The target is a bacterial IclR family transcriptional regulator.

Target sequence: MRSTERDDRVSMIGRVDAVLGALGSRAETLGISEIARRTGIPKASTSRIVAELVEHGYLERTDAGVGLGLRLFELGGRAARPLDLRRLALVHMADLRGATGQTVHLAVLEGTEVVYIEILRSRSTPPLPSRVGGRVPAYATGVGKALLADLPPERLEAHLPERLVPVGPRTVTDRELLVRELAGIRERRISYEREESAPDVGCAAVAIRGEDGEPIAAISVSVHLGSADLAALGIAVATAANAIAREAAKARYRGAGGSARRRRQAR

Starting nanobody, numbered sequentially along the chain: DVQLVESGGGVVQPGGSLRLSCVASGYTISSSSMGWYRQAPGKEREKVAHIAIFGWTDYADSAKGRFTISRDESKNTVYLQMNSLRPEDTAAYYCRAYIFGSGKDYWGQGTLVTVSS

Here is the predicted structure of the unmutated complex.
């Protein structure tokens, strides 16, 4: 529903997006008043938008409130770009987890964050807060730093936030230091991370390069810090990254939005 | 519009406890790092506690062992539980949010805590 009043600057699609996004936690339910507060949309308008979204299956009502509906799961299951990437990578991720015994992540760069496309977990790795579809600041993760390091230098700034806020005990928060680290990752290809996104976790990550030489994704292993040789793990991760890159080339896989590269946004 | 509203301040005797709340509107707190800062009269604003996007917490030395930052995503709220309060904890307490997607930083209006007999 598009408002014709003084809210010309906020589209109906923008309001729908805000309502859907207000349900921030997995399996979260909210009342109408809470959704209105989180979105800044008046309660009456929120109620109408929610009712329409429920009618179309994007939301559902329960006794506990309003939650995300099954239609979103159906649509997500048909999203070609993330699913094509996942499909190309999955066997190699499984081989990597089998060979290392450790949790494997696959992620893409989106703005200043990474989005996890697939996670193959292992009991040998401490529980991690990462979730498929979840976001994390790129500068604070092994996969993120691998992706950032592989960007053309002139595009790096668009993917770094103005301020580097701590995410874990060892997050690199000095911009000059981060840029130097990224240059080192570009030279050696392997990104190492120790307690930057979570305590007691170490990570080795490698960017997967597309045909145009720009990163299309990154793959990593995560370990309990000190329990494994990160350098040896980095070599295994690089092998997997190379295999996925070859599969992507064979399949003519292209980044988000085809030639526009939606998940990179920079060319 | 993003707004942070603090509450729970007041006057308390030394050794007492208070729980501060910061209710967020205009965004969902799961996309942010949040923290509590304080400013005593004539002093610079200083960090008290920080809770990162995945739940890692960090505290100023003056707060360790006495204060606990936590959040409840279902209520879009961040808390500061303050125990064993001391006169030097007297200050205005401010909630801060940093939203990673947008890169924007927000402050609340503050809530006053006075520790005196």
């Amino acid at each position: 529903m598009r408002s014709t009043e003084r809210d010309d600057r906020v589209s109906m699609i923008g309001r729908v997006d805000a309502v859907l996004g207000a349900l921030g936690s997995r399996a979260e339910t909210l009342g109408i008043s809470e959704i209105a507060r989180r979105t800044g949309i008046p309660k009456a308008s929120t109620s109408r938008i929610v009712a329409e979204l429920v009618e179309h299956g994007y939301l559902e009502r329960t006794d506990a409130g309003v939650g995300l509906g099954l239609r979103l799961f159906e649509l997500g299951g048909r999203a070609a770009r993330p699913l094509d990437l996942r499909r190309l990578a999955l066997v190699h991720m499984a081989d990597l987890r089998g060979a290392t015994g450790q949790t494997v992540h696959l992620a893409v760069l989106e703005g200043t964050e990474v989005v996890y496309i697939e996670i193959l977990r292992s009991r040998s790795t401490p529980p991690l807060p990462s979730r498929v579809g979840g976001r994390v600041p790129a500068y604070a993760t092994g996969v993120g730093k691998a992706l950032l390091a592989d960007l053309p230098p002139e595009r790096l700034e668009a993917h770094l936030p103005e301020r580097l806020v701590p995410v874990g005990p060892r997050t690199v928060t000095d911009r000059e230091l981060l840029v130097r680290e990224l240059a080192g990752i570009r030279e050696r290809r392997i990104s190492y991370e120790r307690e930057e996104s979570a305590p007691d976790v170490g990570c080795a990550a490698v960017a997967i390069r597309g045909e145009d030489g720009e990163p299309i994704a990154a793959i990593s292993v995560s370990v309990h810090l000190g329990s494994a040789d990160l350098a040896a793990l980095g070599i295994a991760v690089a092998t997997a990254a190379n295999a996925i890159a070859r599969e992507a080339a064979k399949a003519r896989y292209r980044g988000a939005g085809g030639s526009a590269r939606r998940r990179r946004q920079a060319r | 519009d993003v707004q942070l509203v603090e509450s729970g301040g007041g006057v308390v005797q030394p050794g007492g406890s208070l729980r501060l709340s910061c209710v967020a509107s205009g965004y969902t707190i799961s996309s942010s790092s949040m923290g509590w800062y304080r400013q005593a009269p004539g002093k610079e604003r200083e960090k008290v506690a920080h809770i990162a996007i995945f739940g890692w917490t960090d505290y100023a030395d003056s707060a360790k062992g006495r204060f606990t930052i936590s959040r409840d995503e279902s209520k879009n709220t961040v808390y500061l539980q303050m125990n064993s309060l001391r006169p030097e904890d007297t200050a205005a307490y401010y909630c801060r949010a940093y939203i990673f997607g947008s890169g924007k930083d927000y402050w609340g209006q503050g809530t006053l805590v006075t520790v005196s007999s």

All structures and binding effects described here were computed, not measured.

## Mutant 1: G101E

The first mutant carried G101E in CDR3 and was predicted to bind about as well as the starting design. The glycine had only grazed the target's T112 and E113, and the glutamate merely brushed E113. It seems to have made too little contact to matter, and the starting design remained the current lead.

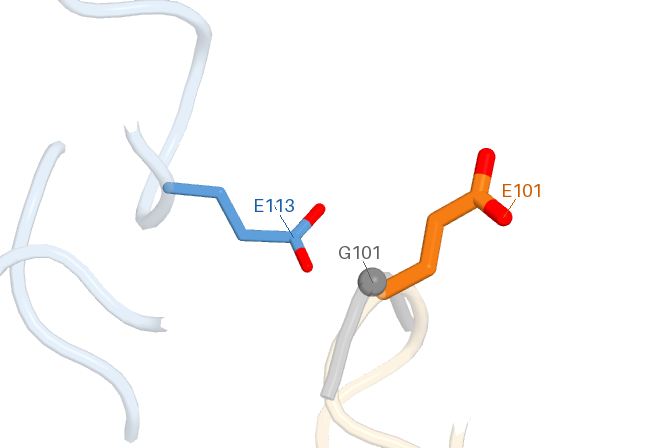
G101E beside the target's E113, with the old side chain in gray, the new one in orange and target residues in blue. In every panel, a dashed line is a polar contact in that particular model; only those that persist from model to model count as bonds in the text.

## Mutant 2: T28H, S30N, Y98E

Combining T28H and S30N in CDR1 with Y98E in CDR3 sharply reduced predicted binding relative to the current lead. The binder's T28 had hydrogen-bonded to the backbone of the target's A22 and packed against R38, while its S30 had made only glancing contact. Its Y98 had rested on the target's R163 and V165 and hydrogen-bonded to the R163 backbone.

The mutant could not be placed reliably on the target, so its new contacts were unknown. A bulky histidine may fit poorly in place of a small hydrogen-bonding threonine, but no single substitution could be blamed.

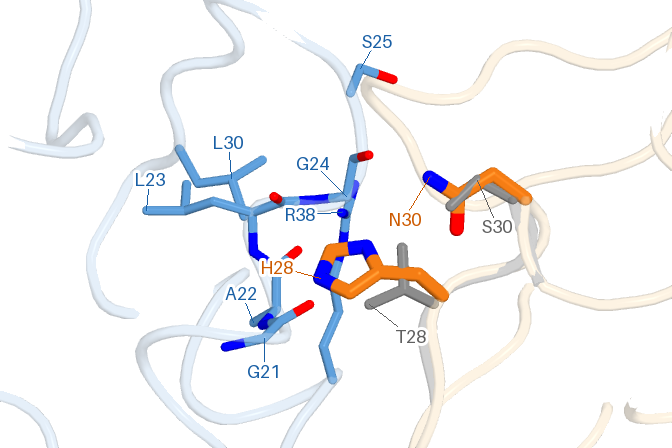
T28H and S30N laid onto the earlier design's pose, near the target's A22, G24 and R38.

## Mutant 3: I53M

With I53M in CDR2, the modelled hold on the target was firmer than the current lead's. Isoleucine had scarcely reached the target's V167, whereas methionine packed against both V167 and P137. Its longer, unbranched side chain probably suited the reach to this nonpolar patch.

The binder's W56 also gained contact with the target's P166, although a backbone hydrogen bond from framework A24 to the target's R37 disappeared. I53M was carried forward in the new lead.

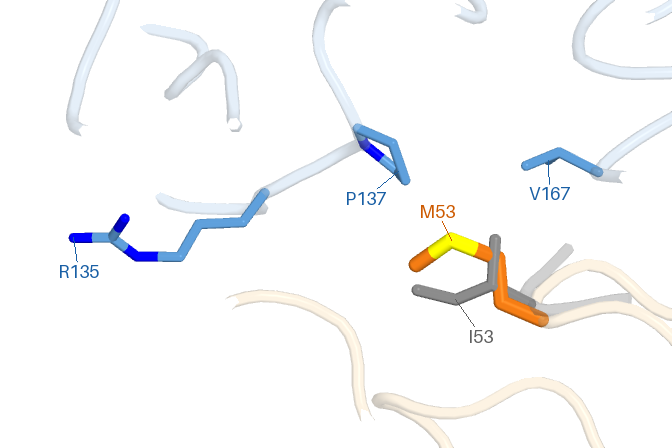
I53M with the target's R135, P137 and V167.

## Mutant 4: A52N, Y98R

When A52N in CDR2 was paired with Y98R in CDR3, predicted affinity fell far below the current lead's. No trustworthy pose emerged, leaving only the old contacts as clues. The binder's A52 had packed on the target's V167, an awkward neighbor for a larger, polar asparagine. Arginine at 98 would have brought positive charge toward the target's R163, already close to the binder's R96. Either could have contributed, and neither was kept.

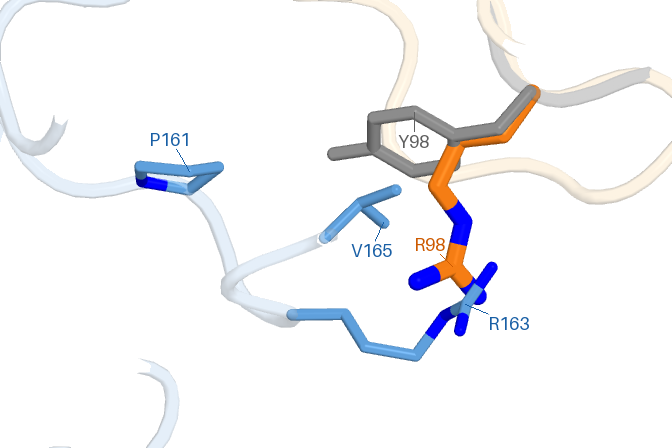
Y98R laid onto the earlier design's pose, beside the target's P161, R163 and V165.

## Mutant 5: G26L, F100Y, K104L

G26L in CDR1, together with F100Y and K104L in CDR3, made little difference to predicted binding. Leucine at 26 preserved the backbone hydrogen bonds to the target's R37 and R38 and added packing on G40. Tyrosine at 100 kept phenylalanine's contacts with the target's P137, V165 and V167, and added a hydrogen bond to the P166 backbone. Position 104 went from no steady contact to a light touch on the target's R2.

Among other shifts, the binder's H50 lost its own bond to P166, and its V23 no longer packed on R37. Gains and losses may have cancelled, and the current lead stood.

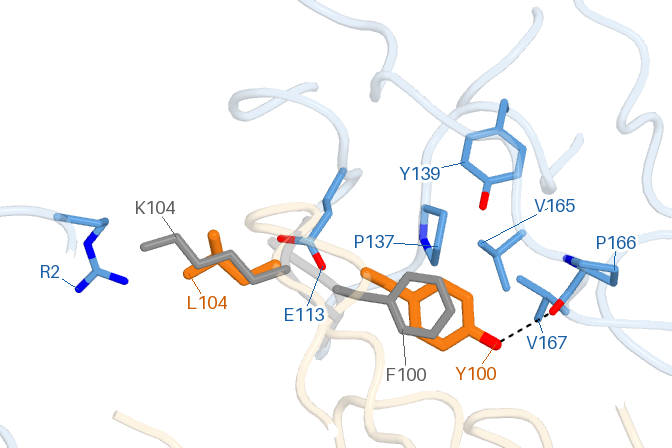
F100Y and K104L, with target residues including R2, P137, V165, P166 and V167.

## Mutant 6: W56G, Y98E, F100Y

The predicted affinity of the mutant with W56G, Y98E and F100Y trailed the current lead's by a wide margin. In CDR2, W56 had spread across the target's P166, G168, P169 and P199. Proline rings pack well against aromatic faces, and glycine offers no such surface. That loss was a plausible cause, but positions 98 and 100 had changed too, and there was no dependable pose to inspect. The mutant was set aside.

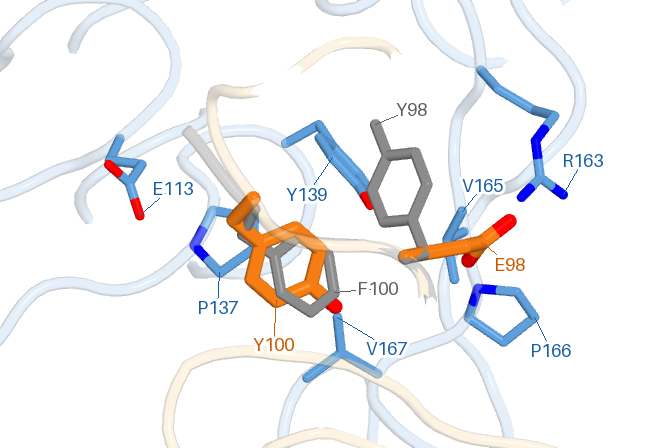
F100Y and Y98E laid onto the earlier design's pose, near the target's P137, R163, V165 and V167.

## Mutant 7: Y98E, F100Y, G101E

This mutant carried Y98E, F100Y and G101E, all in CDR3, and outperformed the current lead in predicted binding. Glutamate at 98 traded tyrosine's hydrogen bond for a salt bridge with the target's R163 while still packing on V165. Y100 retained the contacts with the target's P137, V165 and V167. E101 now packed on the target's E113 and made a backbone hydrogen bond to T112, and the binder's S102 gained a backbone bond to the target's E162.

The salt bridge is an appealing explanation, but the gain belonged to the trio, and all three were carried forward. Mutant 6 had shared Y98E and F100Y, which suggests that W56G hurt it, that these two needed G101E, or both.

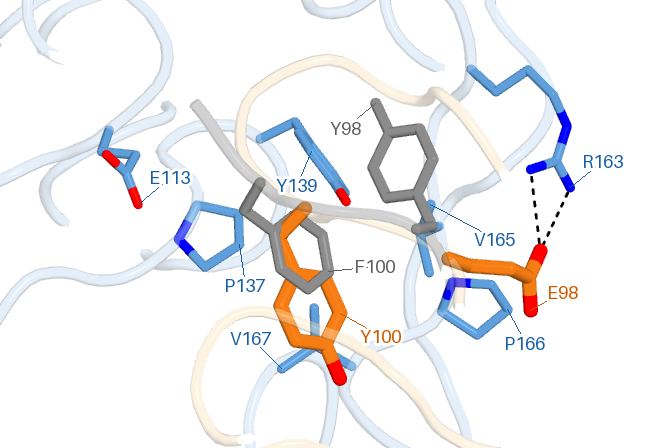
F100Y and Y98E among the target's P137, R163, V165, P166 and V167.

## Mutant 8: G26L, G103R, Y106G

Adding G26L in CDR1 and G103R and Y106G in CDR3 reduced predicted binding. Position 26 kept its backbone bond to the target's R37 but lost the one to R38. The binder's G103 had skimmed the target's P161, E162, R163 and V165, and its Y106 had brushed E5. Neither replacement made steady contact.

Despite new hydrogen bonds to the target's P166, the binder's M53 lost packing on V136, Y100 lost packing on V167, and E101 lost its bond to T112. Replacing the flexible glycine at 103 may have disturbed CDR3, though this was not tested alone. The current lead was unchanged.

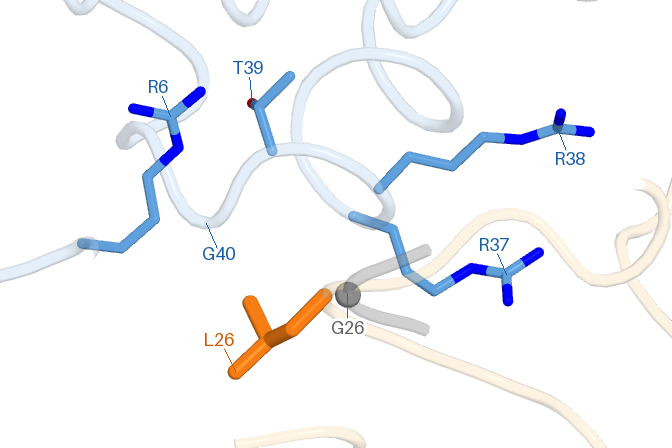
G26L near the target's R37, R38, T39 and G40.

## Mutant 9: K104M

K104M in CDR3 left the modelled hold neither firmer nor looser than the current lead's. Lysine had lightly touched the target's E5, and methionine just as lightly touched E162 and R163. The position appeared to be peripheral, and the lysine stayed.

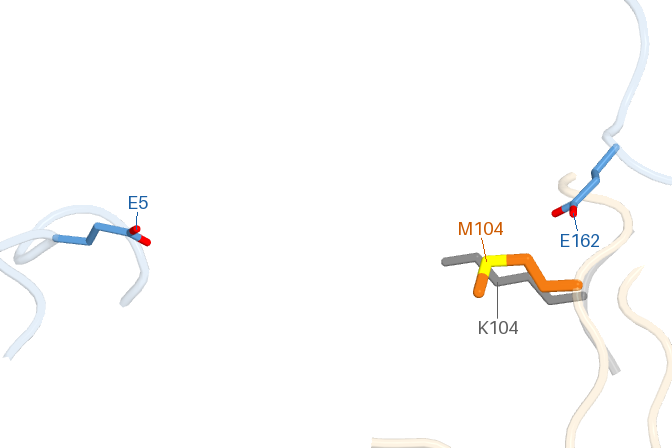
K104M with the target's E5 and E162.

## Mutant 10: S31V, W56F

With S31V in CDR1 and W56F in CDR2, predicted affinity slipped below the current lead's. Serine had packed on the target's T4, whereas valine found no steady partner. Phenylalanine at 56 still covered the target's G168 and P169 but lost tryptophan's contacts with P166, V167 and P199. The smaller ring probably covered this surface less well, although S31V may share the blame. Neither was kept.

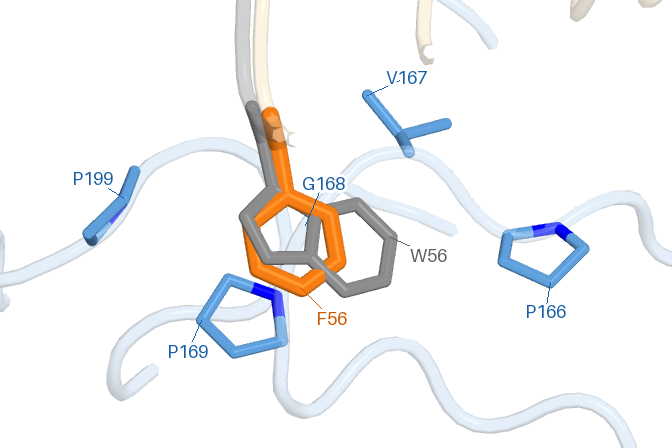
W56F against the target's P166, V167, G168, P169 and P199.

## Mutant 11: F54M, S102T

The combination of F54M in CDR2 and S102T in CDR3 was harmful to predicted binding. Phenylalanine had packed on the target's P129 and V136, but methionine reached only P129, and the binder's W56 lost contact with P199. Threonine at 102 preserved the backbone bond to the target's E162, while the binder's E101 came close to the like-charged E113. Losing the broad ring at 54 was a plausible but unisolated cause, and the current lead stayed.

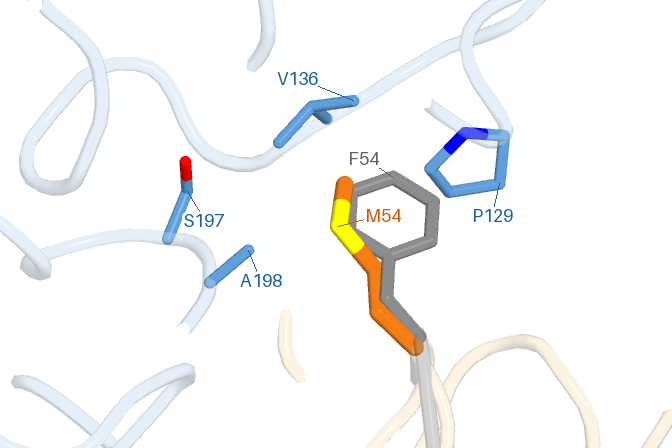
F54M beside the target's P129, V136, S197 and A198.

## Mutant 12: G26L, I99M

The predicted affinity conferred by G26L in CDR1 and I99M in CDR3 exceeded the current lead's. Leucine at 26 again kept the backbone bond to the target's R37 and lost that to R38. Position 99 gave up packing on the target's E5 for a faint contact with V165. Elsewhere, the binder's F54 took over from W56 in touching the target's V167, and its D105 gained packing on R163.

These contacts did not clearly explain the gain, and G26L had also appeared in unchanged and weaker mutants. Both substitutions entered the new lead.

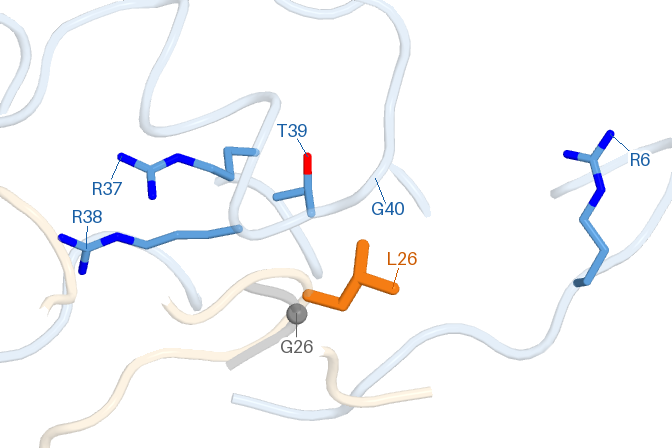
G26L alongside the target's R6, R37, R38 and G40.

## Mutant 13: F54Y

The binder carrying F54Y in CDR2 roughly matched the current lead in predicted binding. Tyrosine kept the packing on the target's P129 and V136, while contact with V167 passed back to the binder's W56. Either aromatic ring seemed to serve, and phenylalanine was retained.

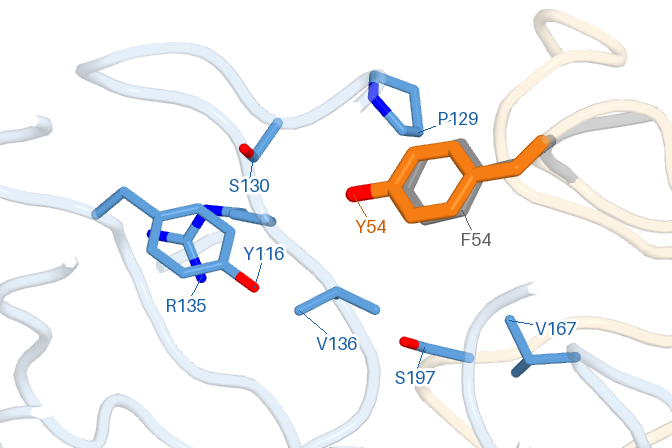
F54Y with target residues including P129, V136 and V167.

## Mutant 14: E101L, G103W

Making E101L and G103W in CDR3 greatly reduced predicted binding. E101 had packed on the target's E113, despite their like charges, and made a backbone bond to T112. G103 had made a backbone bond to the target's R163. The mutant had no reliable pose. Tryptophan may have been too bulky there, echoing mutant 8, but E101L could not be excluded as a cause. Neither was kept.

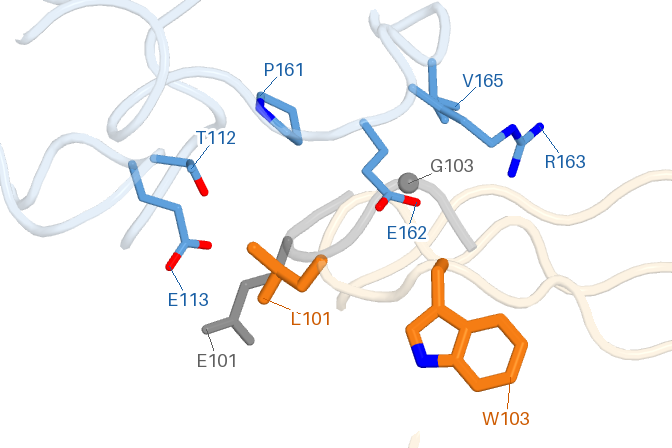
E101L and G103W near the target's T112, E113, E162 and R163.

## The final design

Mutant 12 was the best overall, with a confidently modelled interface and far better predicted binding than the start. It carried G26L, I53M, Y98E, I99M, F100Y and G101E.

Final sequence: DVQLVESGGGVVQPGGSLRLSCVASLYTISSSSMGWYRQAPGKEREKVAHIAMFGWTDYADSAKGRFTISRDESKNTVYLQMNSLRPEDTAAYYCRAEMYESGKDYWGQGTLVTVSS

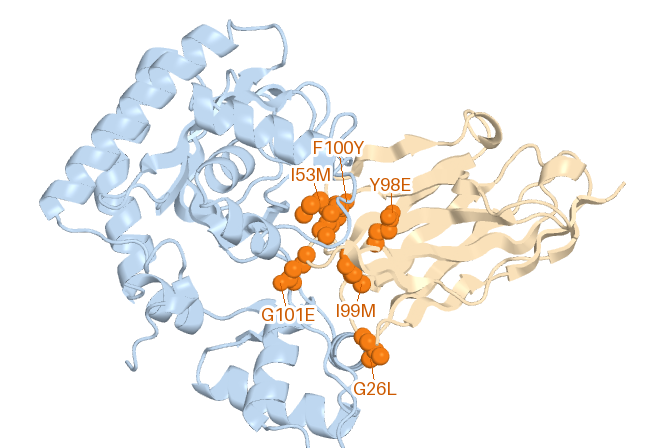
The whole final complex, with the target in pale blue, the binder in pale orange and side chains that differ from the start as orange spheres.

## What this target wants

The predictions favor broad nonpolar coverage of the target's P129, V136, P137 and V165 through P169. On the binder, that meant a small alanine at 52, methionine at 53, aromatic rings at 54 and 100, and tryptophan at 56. Methionine at 53 was the only gain traced to a single substitution.

Around the target's R163, they favor acidic partners at binder positions 98 and 105, although E98 helped only in company with Y100 and E101. Backbone hydrogen bonds tied binder residues 101 to 103 to the target's T112, E162 and R163, and residues 26, 27 and 73 to its R37 and R38. Position 104 tolerated change.

The changes to avoid, each seen only in combinations predicted to bind less well, are shrinking W56, removing the ring at 54, enlarging G103, disturbing T28, and placing a polar group at 52 or a positive charge at 98.